The target is an acetyltransferase (GNAT) family protein from Eubacteriales.

Target sequence: MIEEVIEVAKIQKCKRVWLITTNANVRAIRFYQKRGFNMKALYINAVNESRKIKPEIPILGYDNIPILHEIEFEKMI

Starting nanobody, numbered sequentially along the chain: EVQLVESGGGLVQPGGSLRLSCAASGFTIGYYIMAWFRQAPGKEREFVAESYRDDPPDYGASVVGRFTMSRDDSKNTVYLQMNSLRAEDTAVYYCAARVALEYYPGYDYWGQGTLVTVSS

Modelled complex:
Amino acid sequence: MIEEVIEVAKIQKCKRVWLITTNANVRAIRFYQKRGFNMKALYINAVNESRKIKPEIPILGYDNIPILHEIEFEKMI
Amino acid sequence: EVQLVESGGGLVQPGGSLRLSCAASGFTIGYYIMAWFRQAPGKEREFVAESYRDDPPDYGASVVGRFTMSRDDSKNTVYLQMNSLRAEDTAVYYCAARVALEYYPGYDYWGQGTLVTVSS
């Protein structure tokens, strides 16, 4: 899926691909860095704000890590 | 209660300009992806622009270079500056909001829309 997004962005000549994951999604953090994404920003406690719109966001994530922060990854193309 | 209220639509001649506003209440826009969509009669809703925090906005291909999206977090408002308007830009323009998290891609909140008519 991410490889398909990158290929579409290249075909459309986009300058940047970006996404937001959480501090608790350690598999995504590993996955994006291995694919050349860089950590652009960390938004401390931003998940609490996201829960105001999406209250179904779980409290605990992988390995019972509290889901608290949003992390922006980006890749320049 | 979350609300998005668009304003600034109206009748304009081809080549003209309009500035749309979307005032948000019930949440702080600074945390969310804010977007503009439009829907012309008989057509499907079309992505126009999106903005997230300090990132440069992204634009739909049909409007890139002519439209500029901005946000003012202190006023909890986003804007769409529309220049070089064409008849094809005639549509109802909607403001929308979603969480930025990649696993929740849908827009949950939508405004009622503001009509932009580009006609001689």

All structures and binding outcomes here are predictions, with no affinity measurements behind them.

Problem. On the nanobody, Tyr32 in CDR1 lies against target Glu49 and Ile53, hydrogen-bonding to the Glu49 backbone. Asp55 in CDR2 forms salt bridges with target Arg16 and Lys40 but sits near the like-charged Glu72. Ala100 in CDR3 touches target Ile20. What does Y32F + D55S + A100P do?

Solution. The combination is predicted to stabilize the complex and becomes the best design so far. Phe32 gives up the hydrogen bond but adds target Ser50, and Pro100 stays on Ile20. Ser55 hydrogen-bonds to Arg16, Lys40 and Glu72, while binder Asp54 now pairs with Lys40. A neutral hydroxyl plausibly suits this patch of mixed charge, and proline may stiffen CDR3, though no mutation is tested alone.

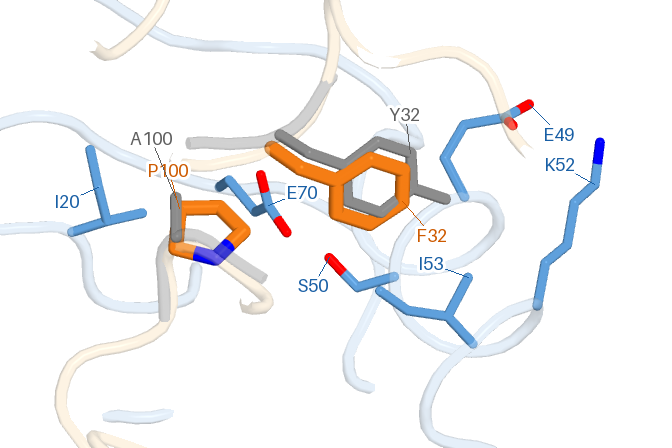
Y32F and A100P near target Ile20, Glu49, Ser50 and Ile53, with old side chains gray, new ones orange and target residues blue. Only one of the repeated predictions is pictured each time, with dashes for its possible hydrogen bonds; the text follows the consensus of the predictions, so the two can differ.

Problem. Binder Asp54 pairs with target Lys40, and Leu101 in CDR3 rests on target Thr21, Thr22 and Glu70. How does D54E + L101Y compare with the best design so far?

Solution. It is computed to be strongly unfavorable. Glu54 finds no lasting partner, and Tyr101 keeps Thr22 but trades its other neighbors for target Ile57. Both side chains may be too long for their sites.

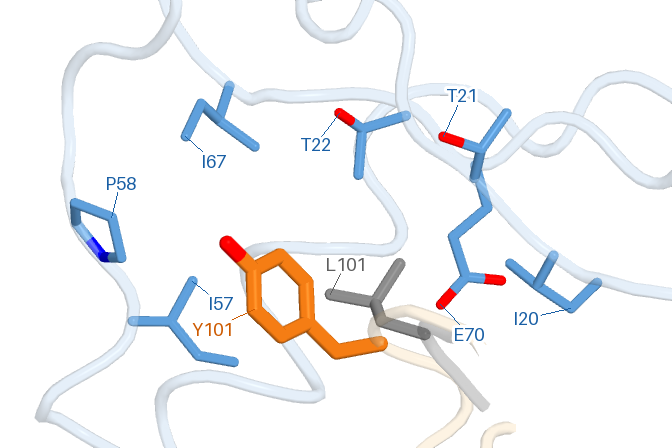
L101Y near target Thr21, Thr22, Ile57 and Glu70.

Problem. Binder Gly30 in CDR1 has no steady contact, whereas Tyr104 in CDR3 leans on target Lys54 and Ile57. What follows from G30S + Y104P?

Solution. Binding is predicted to diminish sharply. Neither new residue engages the target. Proline probably cannot replace a broad ring lying across these lysine and isoleucine side chains, and it may also bend the loop.

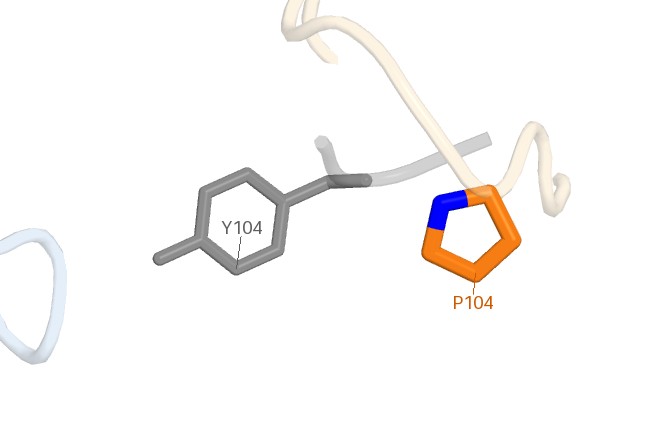
Y104P with the old binder laid onto the new pose and no target residue close enough to draw.

Problem. Binder Asp58 in CDR2 hydrogen-bonds to target Trp18, and Leu101 touches target Thr21, Thr22 and Glu70. Binder Glu102 bonds backbone to backbone with target Ile20 and hydrogen-bonds to target Tyr32. Does D58N + L101W + E102L help or hurt?

Solution. It is expected to hurt badly, and the pose shifts. Trp101 spreads over a wider surface, including target Val47, Ser50 and Ile57. However, Asn58 only rests on Trp18, and Leu102 moves to target Lys54. The added bulk apparently fails to repay the lost hydrogen bonds.

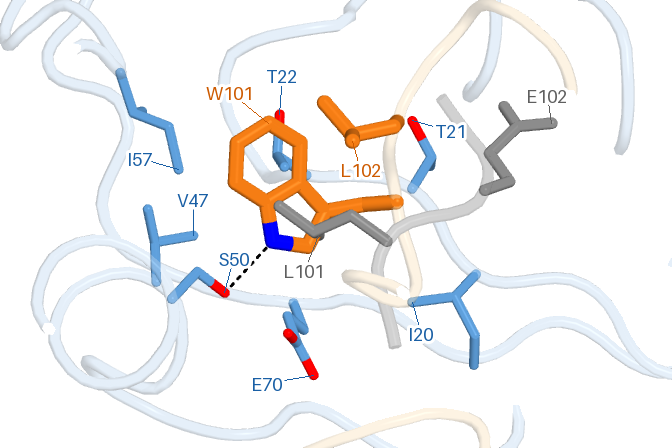
L101W and E102L near target Ile20, Thr22, Val47, Ser50 and Ile57.

Problem. In CDR2, Tyr52 covers target Trp18, Ile20 and Tyr43, Asp54 pairs with target Lys40, and Ser55 bonds to target Arg16, Lys40 and Glu72. What is the effect of Y52F + D54G + S55D?

Solution. The complex is predicted to be destabilized. Phe52 loses Tyr43, Gly54 touches nothing steadily, and Asp55 turns to Arg16 and Trp18. Reduced ring contact and an acid returned to the vicinity of Glu72 could both contribute.

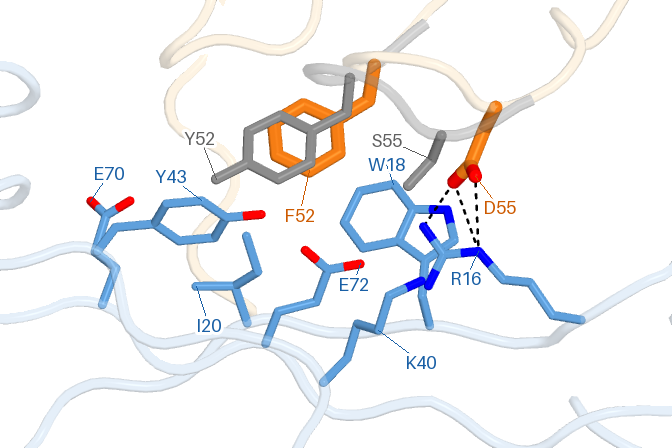
Y52F and S55D near target Arg16, Trp18, Ile20, Tyr43 and Glu72.

Problem. With binder Tyr52 on target Trp18, Ile20 and Tyr43, and Ser55 bonded to target Arg16, Lys40 and Glu72, how does Y52N + S55R fare?

Solution. This pair is computed to be highly unfavorable. Asn52 retains only Trp18. Arg55 forms salt bridges with target Glu72 and Glu74 but brings its positive charge close to Arg16. Uncovering hydrophobic surface and introducing repulsion probably outweigh the new ion pairs.

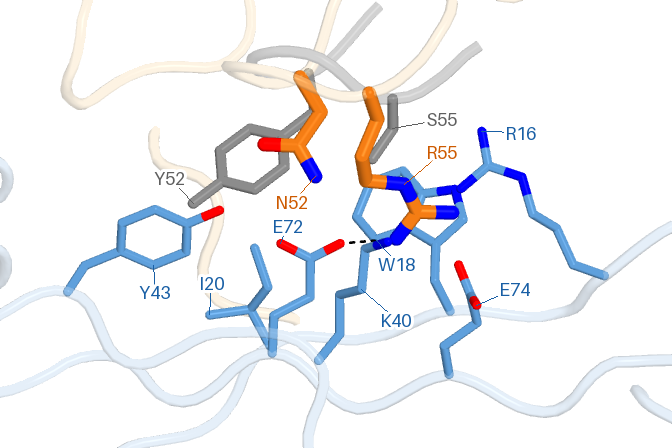
Y52N and S55R near target Arg16, Trp18, Glu72 and Glu74.

Problem. Binder Tyr31 in CDR1 lies against target Glu49, and Ser55 links target Arg16, Lys40 and Glu72. What happens with Y31L + S55N?

Solution. The mutations are expected to hurt. Leu31 still meets Glu49. Asn55 keeps Arg16 and Glu72 and touches target Trp18, but loses Lys40, while binder Tyr52 slips off target Tyr43. The larger amide may fit less neatly than serine, although the missing ring at 31 could also matter.

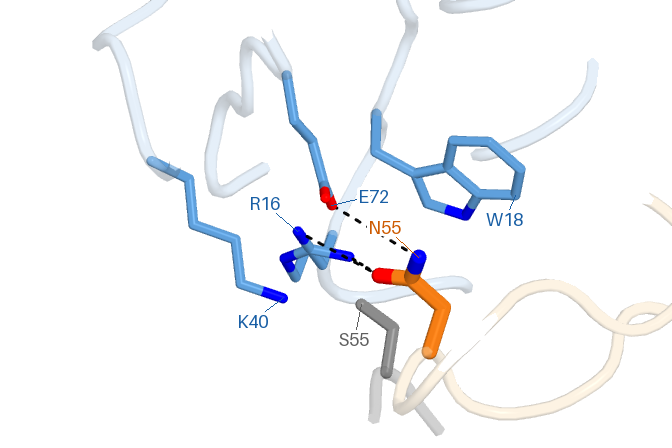
S55N near target Arg16, Trp18, Lys40 and Glu72.

Problem. Binder Phe27 in CDR1 touches target Ile53, and Tyr52 spans target Trp18, Ile20 and Tyr43. What comes of F27M + Y52L?

Solution. A large drop in binding is predicted. Met27 leaves the interface, and Leu52 keeps Trp18 and Ile20 but misses Tyr43. Hydrophobic character alone seems insufficient, suggesting that the shape and reach of one or both rings matter.

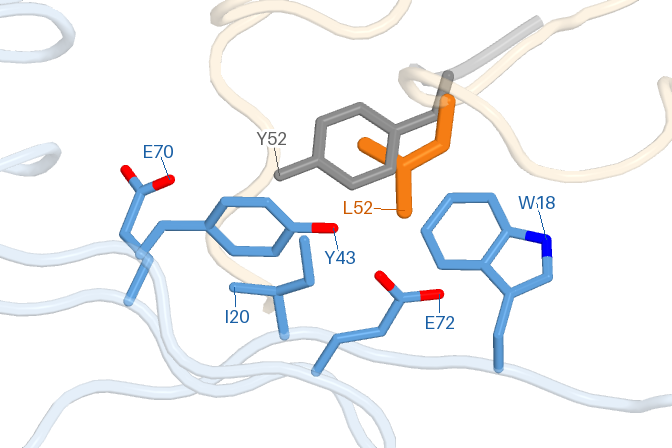
Y52L near target Trp18, Ile20 and Tyr43.

Problem. Binder Phe32 sits on target Glu49, Ser50 and Ile53. Binder Asp54 pairs with target Lys40, and Ser55 bonds to target Arg16, Lys40 and Glu72. Is F32Y + D54N + S55T favorable or unfavorable?

Solution. It is computed to be very unfavorable. Tyr32 regains its bond to the Glu49 backbone but leaves Ser50. Asn54 has no steady partner, and Thr55 merely touches target Trp18. Losing the polar network around CDR2 is a likely cost.

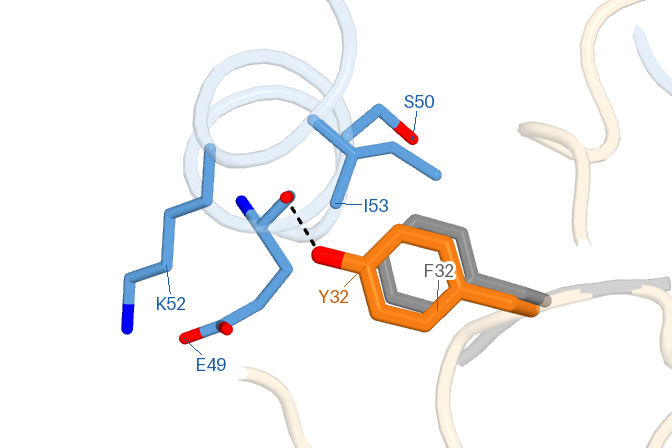
F32Y near target Glu49, Ser50 and Ile53.

Problem. Binder Glu50 in CDR2 grazes target Trp18, Glu102 bonds to the target's Ile20 backbone and Tyr32, and Asp108 in CDR3 forms a salt bridge with target Lys54. What does E50P + E102Q + D108S change?

Solution. Predicted binding is essentially unchanged, so the best design so far stays. Pro50 makes no contact, but Gln102 reproduces the glutamate's interactions and Ser108 hydrogen-bonds to Lys54. Neutral polar groups may suffice at 102 and 108 when they keep the same partners.

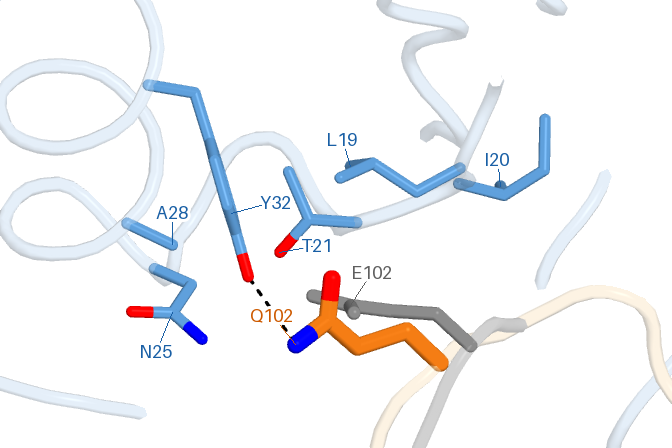
E102Q near target Ile20, Thr21, Asn25 and Tyr32.

Problem. Binder Asp54 pairs with target Lys40. At the end of CDR3, Tyr109 rests on target Ile53 and hydrogen-bonds to its backbone. Where does D54S + Y109W lead?

Solution. It is predicted to boost binding, and both mutations are carried forward. Ser54 has no steady contact, so the salt bridge is evidently dispensable here. Trp109 stays on Ile53 without the hydrogen bond, binder Val2 joins it, and Tyr52 gains a bond to target Glu70. The larger ring may cover the isoleucine better, though the credit cannot be divided.

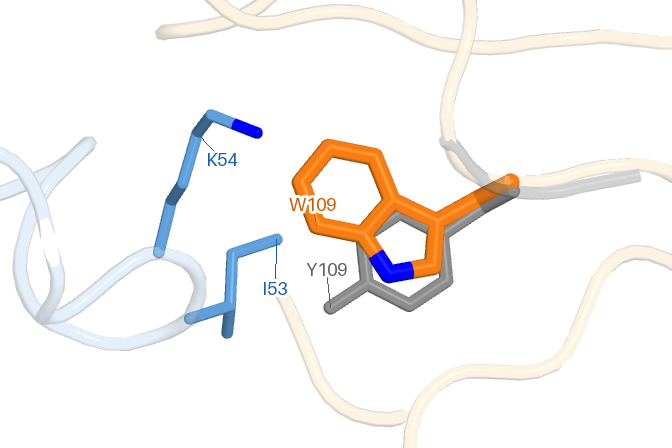
Y109W beside target Ile53 and Lys54.

Problem. Binder Arg53 in CDR2 lies along target Tyr43. Glu102 touches target Ile20 and Tyr32, bonding to the backbone of the first and to the second. How does R53K + E102G compare with the best design so far?

Solution. Binding is predicted to diminish. Lys53 still meets Tyr43, and Gly102 keeps the backbone bond but loses everything its side chain provided. That loss, perhaps with a more flexible loop, is the likeliest explanation.

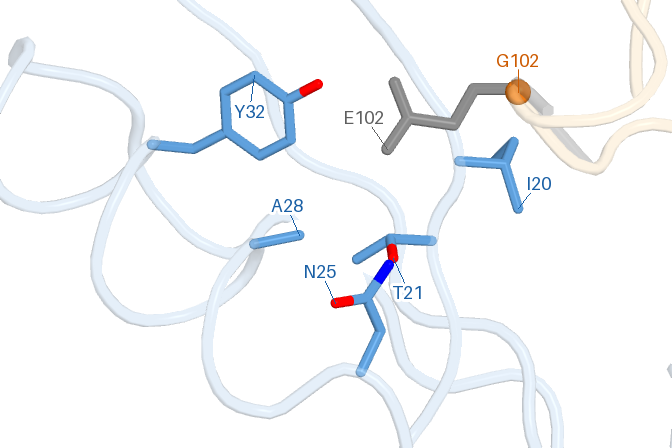
E102G near target Ile20, Thr21, Asn25 and Tyr32.

Problem. Binder Leu101 now contacts target Thr22, Val47 and Ile57, while Tyr103 in CDR3 only brushes target Thr22 and Asn25. What is the effect of L101N + Y103R?

Solution. The pair is computed to be favorable and joins the best design so far. Asn101 just skims target Ile20 and Thr22, and Arg103 hardly reaches Asn25, so their own contacts do not explain the gain. Binder Glu102 adds a hydrogen bond to Asn25 and Asp58 settles against target Trp18, perhaps because the loop seats more comfortably.

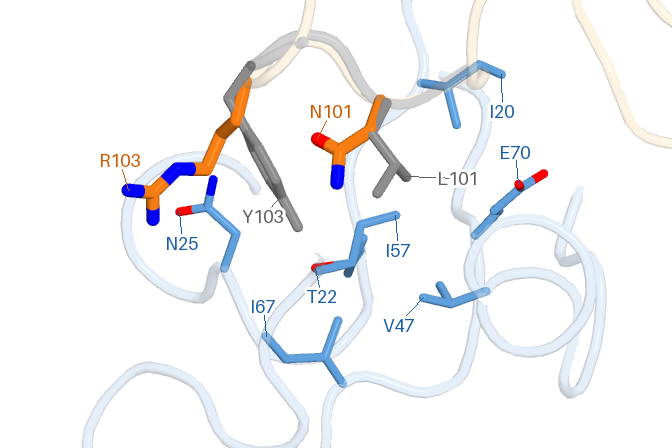
L101N and Y103R near target Ile20, Thr22, Asn25, Val47 and Ile57.

Problem. Binder Tyr104 lies over target Lys54 and Ile57, and Asp108 pairs with the same lysine. What results from Y104N + D108S?

Solution. This is predicted to destabilize the complex severely. Asn104 loses contact, Ser108 scarcely reaches Lys54, and binder Glu102 loses its bonds to the target's Ile20 backbone and Asn25. Since D108S was tolerated in an earlier combination, suspicion falls on removing the ring, which may brace CDR3.

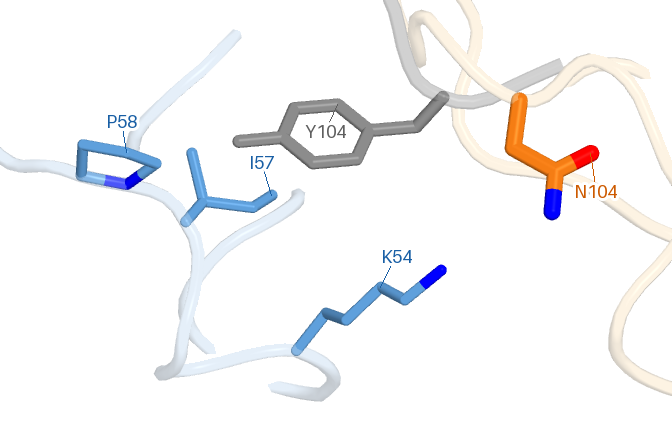
Y104N near target Lys54, Ile57 and Pro58.

Problem. Binder Gly26 in CDR1 brushes target Ile53, and Glu50 now rests against target Trp18. How does G26L + E50W perform?

Solution. It is expected to hurt considerably. Leu26 makes no steady contact, and Trp50 still touches only Trp18. The contacts say little about why, though crowding or the loss of a turn-friendly glycine is possible.

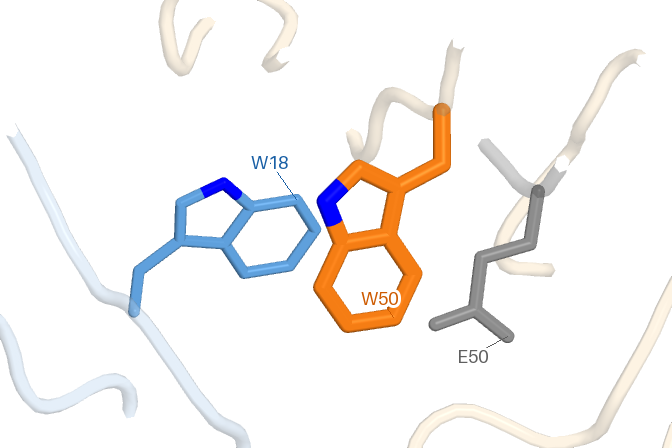
E50W beside target Trp18.

Problem. Binder Tyr52 covers target Trp18, Ile20 and Tyr43 and bonds to target Glu70. Arg103 grazes target Asn25, and Asp108 pairs with target Lys54. What does Y52L + R103G + D108W do?

Solution. The computed result is strongly unfavorable. Leu52 loses Tyr43 and Glu70, while Gly103 and Trp108 have no lasting partners. Neighboring binder residues also lose contacts with Trp18, suggesting that Tyr52 helps seat CDR2, although the other mutations may share the cost.

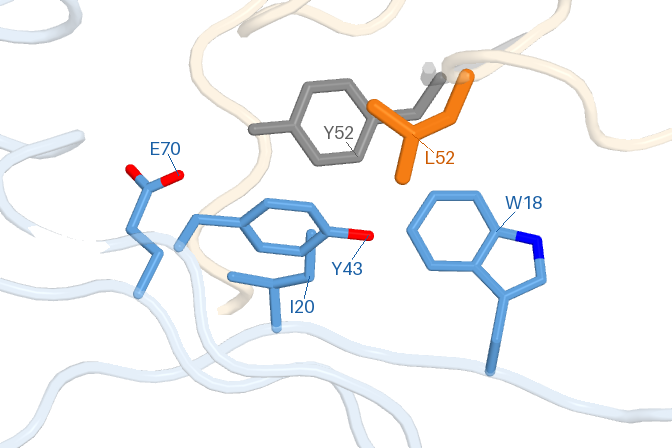
Y52L near target Trp18, Ile20, Tyr43 and Glu70.

Problem. Binder Phe32 lies on target Ser50 and Ile53, Glu50 on target Trp18, and Asp108 pairs with target Lys54. What should be expected of F32A + E50S + D108N?

Solution. Predicted binding diminishes greatly. Ala32 hardly reaches Ile53, Ser50 of the binder leaves Trp18, and Asn108 exchanges the salt bridge for contact with Ile53. Positions 50 and 108 have tolerated change before, so a gap left by the phenylalanine is a plausible cause.

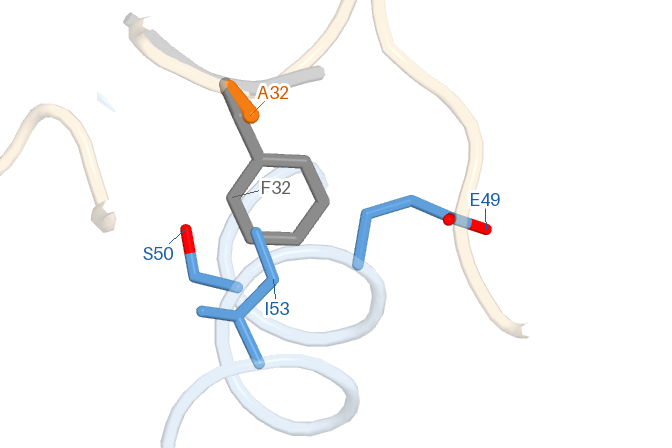
F32A near target Glu49, Ser50 and Ile53.

Problem. Binder Arg53 touches target Tyr43, Tyr104 touches target Lys54 and Ile57, and Trp109 touches target Ile53 and Lys54. How does R53W + Y104H + W109L turn out?

Solution. The complex is predicted to be much less stable, with a shifted pose. Trp53 adds target Ile20, but binder Tyr52 loses target Tyr43 and Glu70. His104 keeps only Lys54, and Leu109 only Ile53. The new tryptophan may crowd its neighbor while the smaller CDR3 residues cover less surface.

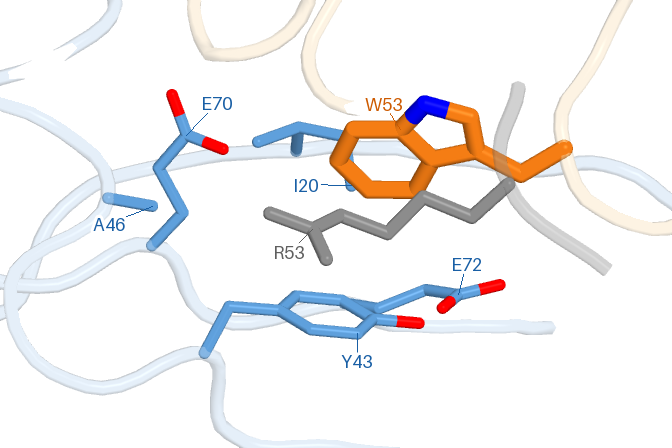
R53W near target Ile20, Tyr43 and Glu70.

Problem. Binder Tyr31 rests on target Glu49. Glu50 and Asp58 both touch target Trp18, with Asp58 also hydrogen-bonding to it. What is the outcome of Y31M + E50Q + D58P?

Solution. This trial is expected to hurt substantially. Met31 keeps Glu49, but Gln50 only grazes Trp18 and Pro58 loses it altogether. Proline cannot supply the carboxylate that accepted the tryptophan's hydrogen bond, and it may distort the backbone too.

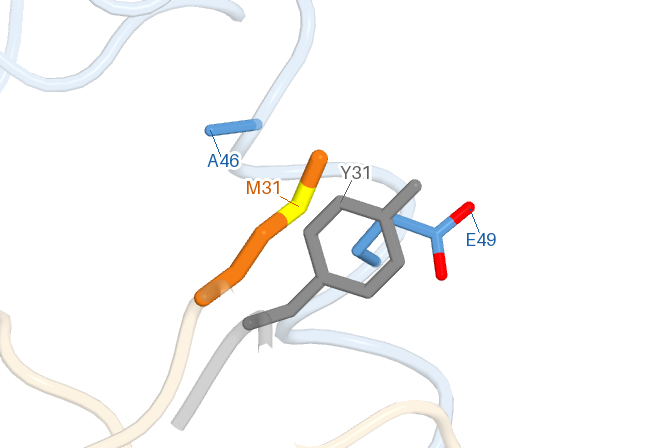
Y31M near target Ala46 and Glu49.

The best design overall carries Y32F + D54S + D55S + A100P + L101N + Y103R + Y109W. It is predicted to bind far better than the starting nanobody, with a confidently modelled interface.

Final sequence: EVQLVESGGGLVQPGGSLRLSCAASGFTIGYFIMAWFRQAPGKEREFVAESYRSSPPDYGASVVGRFTMSRDDSKNTVYLQMNSLRAEDTAVYYCAARVPNERYPGYDWWGQGTLVTVSS

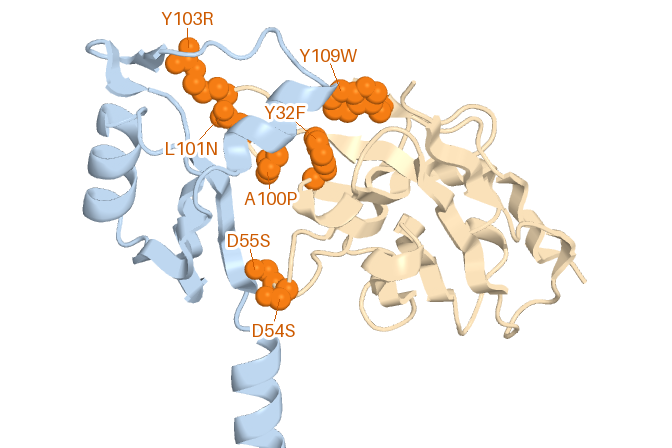
The final complex, with the target pale blue, the binder pale orange and side chains that differ from the start as orange spheres.

Because mutations came in groups, each preference is an inference. On the target's strands, the predictions favor Tyr52, whose ring covers Trp18, Ile20 and Tyr43 while its hydroxyl reaches Glu70. They also favor Asp58 as a hydrogen-bond acceptor for Trp18, and a small neutral serine at 55 among the target's Arg16, Lys40 and Glu72. Position 102 suits glutamate or glutamine, with its backbone paired to target Ile20 and its side chain bonded to target Tyr32.

Around target Ser50, Ile53, Lys54 and Ile57, the predictions favor broad aromatic side chains: Phe27, Phe32, Tyr104 and Trp109. A polar partner for Lys54 at binder position 108 fits well, but need not be charged.

The predictions argue against replacing Tyr52, shrinking those aromatics, stripping the polar side chain from 102, and placing charge or extra bulk at 55. They also disfavor large rings at 101, where a modest asparagine does well despite hardly touching the target.